Refining a minibinder against a Streptomyces thioesterase family protein

The starting design is an 86-residue minibinder that lays its third helix against a thioesterase family protein from Streptomyces, spanning a helix near the end of the target chain and a neighbouring strand and loop.

Target sequence: MTSADSDAPVGVYEVVAVHFEDLDAYGMVHHNKYPFLFERAFNGYLIRKGFSFGRASGSPAEMLQVVRSMEVTYDVPITRLGEIHVQFWLEHVGRSSFTYKFVIWSADRATVHARGTRAMVNLDAVTLRPAPLTPDLLEFSRPLMSDDLLAALEAMKAGG

Starting binder: GRRRRIDFEEARRLVREAFEDDFDDEDDLDEAADEFVNALKSLVRQPLSGKTIKAALNIIFSDLDDEQYALVESFIREAKEERRRR

Modelled complex:
């Protein structure tokens, strides 16, 4: 399925290194580490694209994104050090939320190690209540969007 | 037959009813309903798929539950069908 799914959005692929500290006593990446593998890929992508994180970045910092939920399905254990490829994209964009899907692949992309989702909520950093995603954040996120999401953004601009 | 004039005014009313608990201020609810109607008018003018329309509405409003989505989708579909017959 995973290698032949031509209908899935391609999103982006980020290379992440599995280090010795990621392995448990059985020589496998501990299941609790898989969210961090995605997070390393996600943060690496943002840094590579010039995103300044939160309140420490010197940006206006009026927005704060927090994880609302995370699901991981463990398909094939990661048992080797070195490169893995993390593919991720936006599955859903709400008024105040992003939902990412991700796939953790072997380096040759022949094996799916894990799949998951990560739901994020955009908050006003002062009130800590949900706040609408900004146009700048939506534009920044376009490489992660499906054709339907991209068309939705364009349709909203044409109607504005 | 009479045009689906009710498509926009009735849609506005039903959206206000469906989302009234999401807003503390009546003025904010009215503004959101106006934004919804304006978005609906724009979206029905374009040759968009249902998935694209749903994606746009999710960005404009909080994530729609299945009942809210079905209501909004039915208005969009009927409006598009009526426009095609013209």
């Amino acid at each position: 399925m995973t290698s032949a799914d031509s209908d899935a959005p391609v999103g982006v692929y980020e290379v992440v290194a599995v280090h010795f500290e990621d392995l448990d006593a059985y020589g496998m990446v501990h299941h609790n580490k898989y969210p961090f593998l995605f997070e390393r890929a996600f943060n690496g992508y943002l840094i590579r694209k010039g995103f300044s994180f939160g309140r420490a970045s010197g940006s206006p910092a009026e927005m704060l994104q927090v994880v609302r939920s995370m699901e991981v399905t463990y398909d094939v254990p990661i048992t080797r050090l070195g490169e893995i490829h993390v593919q991720f994209w936006l599955e859903h964009v709400g008024r105040s939320s992003f939902t990412y899907k991700f796939v953790i692949w072997s380096a040759d992309r022949a094996t799916v190690h894990a799949r998951g989702t990560r739901a994020m909520v955009n908050l006003d950093a002062v009130t800590l209540r949900p706040a609408p995603l900004t146009p700048d954040l939506l534009e920044f996120s376009r490489p992660l969007m499906s054709d339907d999401l991209l068309a939705a953004l364009e349709a909203m601009k044409a109607g504005g | 037959g009479r045009r689906r004039r009710i498509d926009f005014e009735e849609a506005r009313r039903l959206v206000r009813e469906a989302f009234e608990d999401d807003f503390d201020d009546e003025d904010d609810l009215d503004e959101a309903a106006d934004e919804f109607v304006n978005a609906l008018k724009s979206l029905v003018r374009q040759p968009l798929s249902g998935k694209t329309i749903k994606a746009a509405l999710n960005i404009i409003f909080s994530d729609l539950d299945d009942e809210q989505y079905a209501l909004v989708e039915s208005f969009i579909r009927e409006a598009k069908e009526e426009r095609r017959r013209r």

Binder residues K51, T52, A55 and A56 follow the target helix from D148 to M156. Further along, binder N58, I59 and I60 reach the target's H92 to R95 segment, while binder S42 and Q46 hydrogen-bond to the target backbone at G159 and A155. Every residue numbered above 86 here belongs to the target, and the rest to the binder.

All the structures are modelled, so each effect on binding is a prediction and not a measurement. Each mutant is made from, and compared with, the best design so far, called the reference.

1. A56->H + I59->W enlarges two residues on helix 3: A56 rests against target A152 and M156, and I59 against V93 and M156. The mutant comes out behind in the prediction, and the starting design remains the reference. No reliable binding arrangement emerges. Two rings may be too much bulk between the target's helix and strand, though neither can be blamed alone.

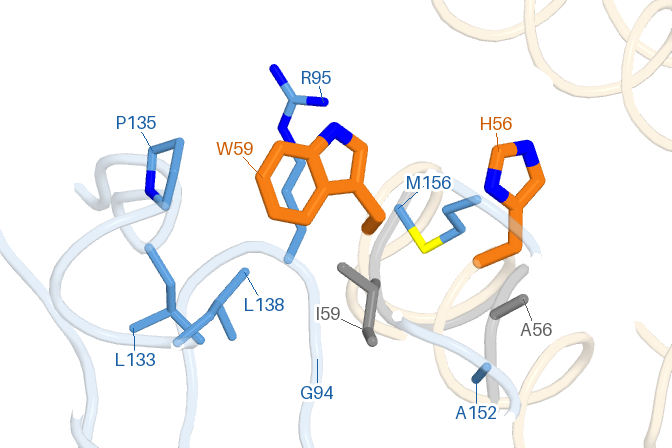
A56->H + I59->W overlaid on the earlier pose, with old side chains gray, new ones orange and target residues, including R95, A152 and M156, blue. Dashes in these pictures mark polar contacts in a single prediction; the text counts only contacts that most of the models share.

2. D28->Q + S62->G alters D28 on helix 2, which has no consistent target contact, and loop residue S62, which only grazes target R95. The pair is superior by the score and becomes the reference. Q28 still finds no steady partner and G62 still grazes R95, but binder K51 gains a salt bridge to target D148. Contacts at the swapped positions do not explain the gain.

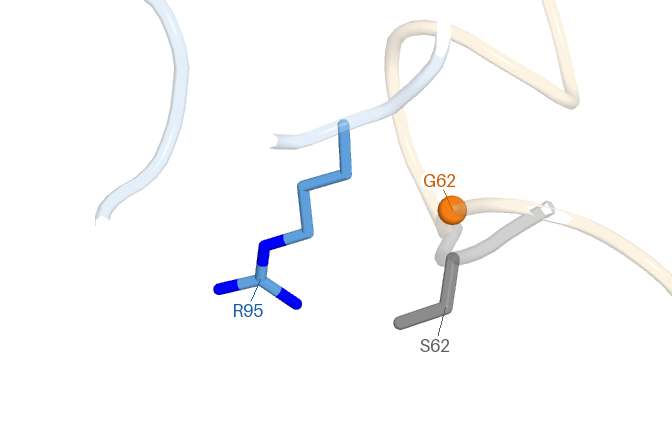
S62->G beside target R95.

3. K51->L + A55->S replaces the lysine paired with target D148 and an alanine that brushes D148, L149 and A152. By the score, this mutant is inferior. It cannot be placed on the target with confidence. Leucine cannot form the salt bridge, and serine brings a hydroxyl to a largely nonpolar spot, so either could contribute.

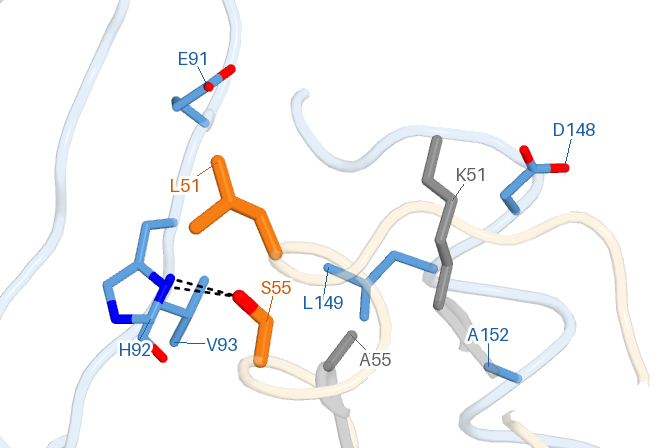
K51->L + A55->S with target H92, V93, D148, L149 and A152.

4. K51->V + A56->S changes the same lysine, along with the alanine lying against target A152 and M156. The prediction puts it far behind. Its docking is uncertain; plausible costs are the lost charge pair with D148 and a polar group pressed against hydrophobic side chains.

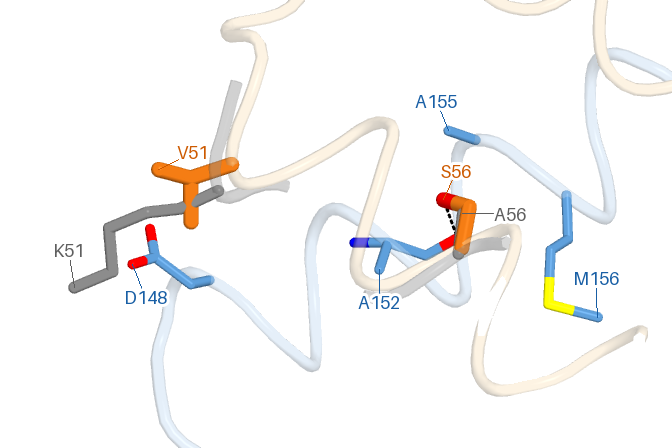
K51->V + A56->S with target D148, A152, A155 and M156.

5. T52->V + N58->Y acts on two parts of helix 3. T52 hydrogen-bonds to target D148 and touches A151 and A152, while N58 leans on H92 and shares a backbone hydrogen bond with R95. The mutant comes out far ahead in the prediction, and both swaps are carried forward. V52 nestles against D148, A151 and A152, and Y58 lies over V93 and G94, keeping the backbone bond. The binder also shifts: its F23, Q28 and E35 now meet target R95, P132 and M156, respectively, while Q46 lets go of A155 and K51 no longer rests on D148. Valine probably suits the alanine patch, and a flat ring can cover the backbone exposed at a glycine, but the two contributions are not separated here.

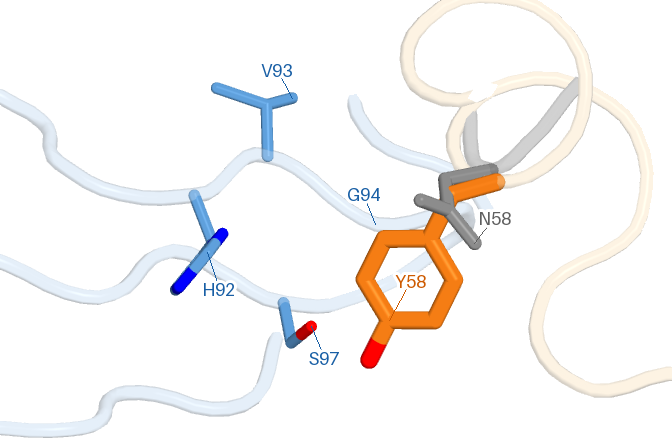
N58->Y with target H92, V93, G94 and S97.

6. A55->F puts a ring on helix 3 where alanine just skims target L149 and A152. It is far inferior by the score. The model finds no convincing placement, and since this swap stands alone, the likely reading is that position 55 has too little room for phenylalanine.

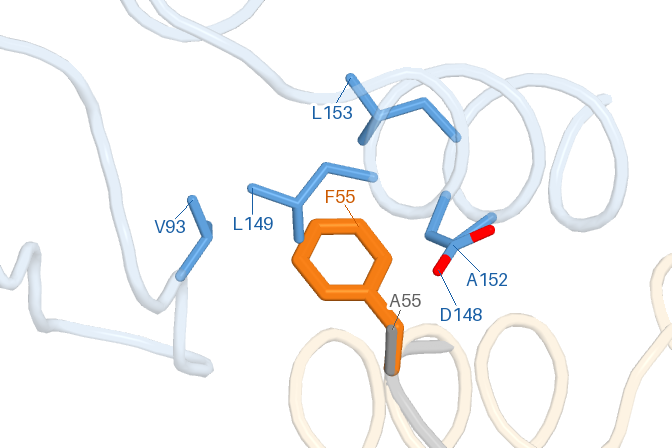
A55->F overlaid on the earlier pose, near target V93, L149, A152 and L153.

7. I60->V + G62->E shortens the isoleucine touching target M156 and adds a side chain to the loop glycine that grazes R95. This pair falls far behind in the prediction. There is no dependable complex to inspect, but valine may reach M156 less well, or the loop may need glycine's flexibility.

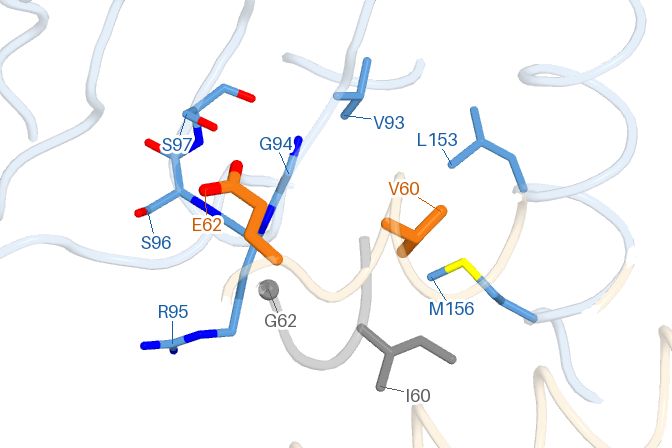
I60->V + G62->E overlaid on the earlier pose, near target G94, R95, S96 and M156.

8. F23->T + S42->T replaces the loop phenylalanine against target R95 and the helix 2 serine that now touches A155 and hydrogen-bonds to its backbone. The score marks the mutant as much inferior. Its position on the target is unresolved. Threonine offers arginine much less surface than a ring does, and its extra methyl at position 42 may crowd A155.

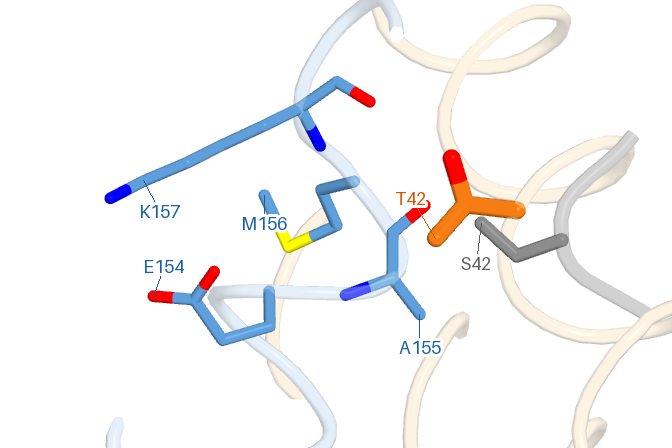
S42->T overlaid on the earlier pose, near target E154, A155, M156 and K157.

9. A55->R + G62->N changes two light contacts, A55 with target L149 and A152, and G62 with R95. In the prediction it lands far behind the reference. No trustworthy arrangement results. Crowding at position 55 would agree with the phenylalanine result, although the loss of glycine may also matter.

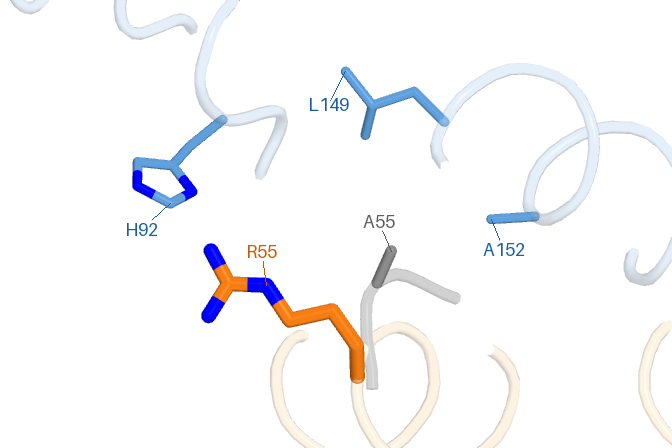
A55->R overlaid on the earlier pose, near target H92, L149 and A152.

10. V52->M + A56->K lengthens two residues facing the target helix, where V52 meets D148, A151 and A152, and A56 meets A152 and M156. The result is far inferior by the score. The binding geometry is uncertain, but long side chains, one of them charged, could well hold the two helices apart.

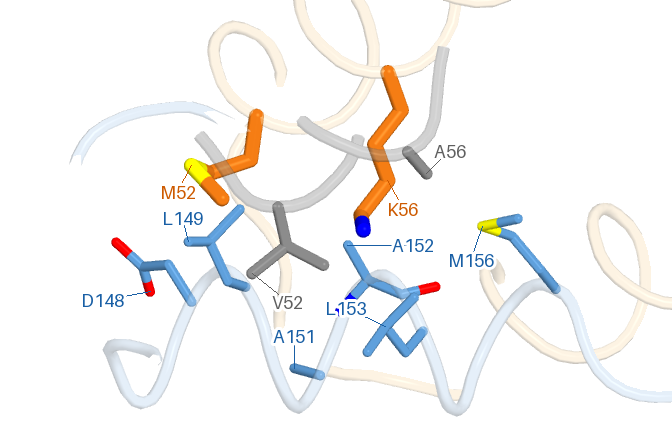
V52->M + A56->K overlaid on the earlier pose, near target D148, A151, A152 and M156.

11. L48->R + F61->L alters a loop leucine in glancing contact with target A155 and a helix 3 phenylalanine that scarcely reaches R95. The mutant comes out far behind in the prediction. It has no well-defined docking, and such faint contacts do not explain so large a loss. These hydrophobic residues might instead support the binder's own fold.

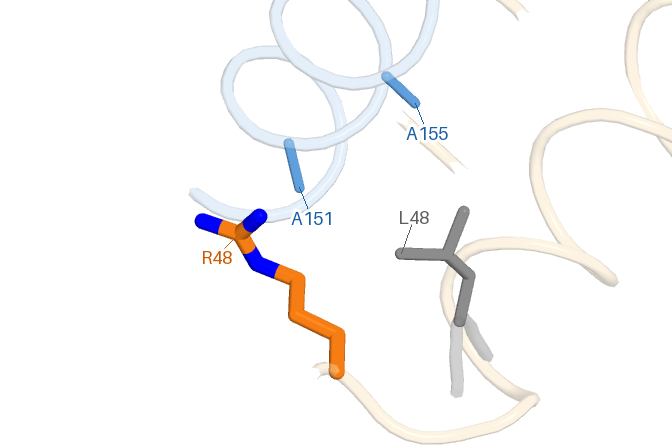
L48->R overlaid on the earlier pose, near target A151 and A155.

12. Q28->W + Y58->Q replaces the glutamine against target P132 and the tyrosine covering V93 and G94. By the score it is much inferior, and the reference stands. W28 has no stable partner, and Q58 keeps only the backbone bond to R95. The binder shifts, with S42 and Q46 bonding to the backbone of target G159 and A155, as they do in the starting design. Meanwhile F23 leaves R95, and E35 and N38 lose their contacts with M156. This partial reversal suggests that tyrosine helps set the reference's orientation, though tryptophan may share the blame.

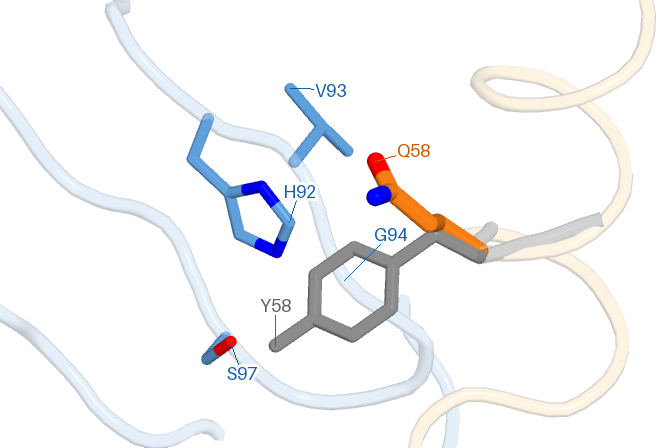
Y58->Q with target H92, V93, G94 and S97.

13. F23->E + I59->L exchanges the ring on target R95 for an acid and moves the branch point of the side chain touching V93 and M156. The prediction leaves this mutant far behind. Without a credible complex, the cause is open: glutamate may be a poor substitute for the ring's broad surface despite its complementary charge, or leucine's shape may fit badly.

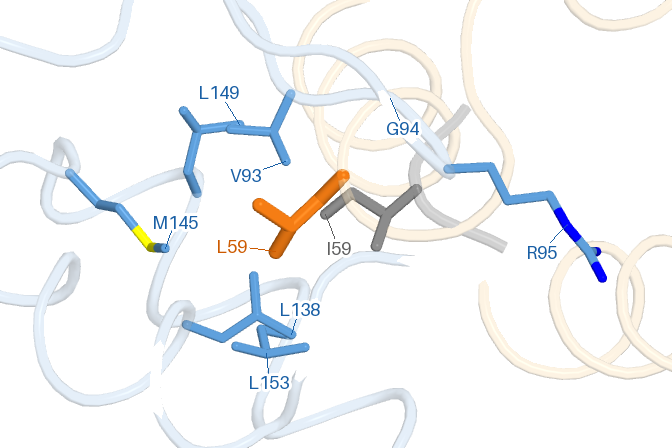
I59->L overlaid on the earlier pose, near target V93, L138, L149 and L153.

14. I59->M puts an unbranched side chain where isoleucine touches target V93 and M156. It comes out ahead in the prediction and becomes the reference. M59 keeps both contacts and adds L149, A152 and L153, while binder A56 loses its contact with M156. Methionine's length and flexibility probably let it thread further into the hydrophobic groove between strand and helix.

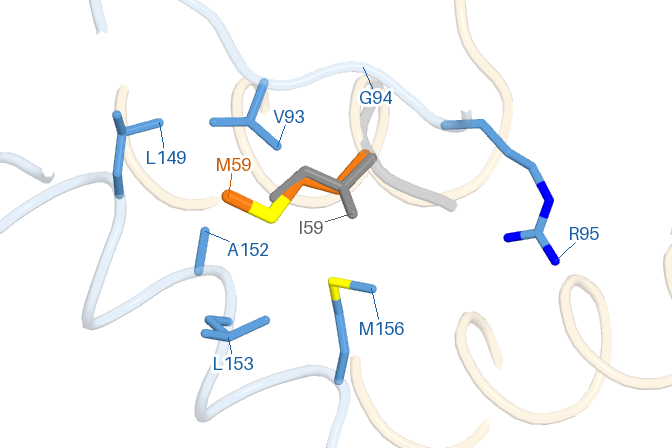
I59->M with target V93, L149, A152, L153 and M156.

15. E35->Q + Y58->S neutralises a helix 2 glutamate, which now forms a salt bridge with target R95 and touches M156, and removes the ring over V93 and G94. The mutant is far inferior by the score and is not kept. It cannot be docked reliably, perhaps because it gives up both a charge pair and a broad contact at the same target loop.

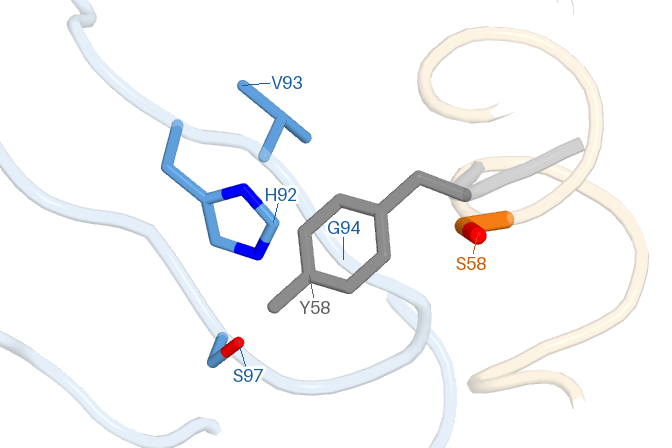
Y58->S with target H92, V93, G94 and S97.

The best design overall is mutant 14, carrying D28->Q + T52->V + N58->Y + I59->M + S62->G. It comes out far ahead of the start in the prediction, with a confidently modelled interface.

Final binder: GRRRRIDFEEARRLVREAFEDDFDDEDQLDEAADEFVNALKSLVRQPLSGKVIKAALYMIFGDLDDEQYALVESFIREAKEERRRR

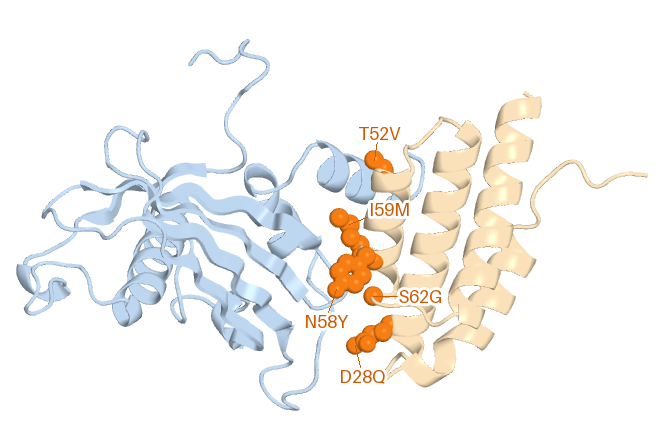
The whole final complex, with the target pale blue, the binder pale orange and side chains that differ from the start as orange spheres.

Against this target, the predictions favor a close, nonpolar fit along binder helix 3. Compact V52 and A56 face the target helix around A152, flexible M59 reaches between V93 and that helix, I60 covers M156, and aromatic Y58 lies over V93 and G94. Of the retained swaps, only the methionine is tested alone.

Around that core, the favored design surrounds target R95 with the ring of F23, salt bridges from E31 and E35, and backbone hydrogen bonds from Q28, Y58 and I60. The small polar side chains of N38 and S42 hold the target backbone at M156 and A155. The predictions argue most directly against bulk at position 55. From paired swaps, they also discourage long or polar replacements for V52 and A56, tryptophan or leucine at 59, removing the rings at 23 and 58, and assuming that residues with faint target contacts, such as L48 and F61, are free to change.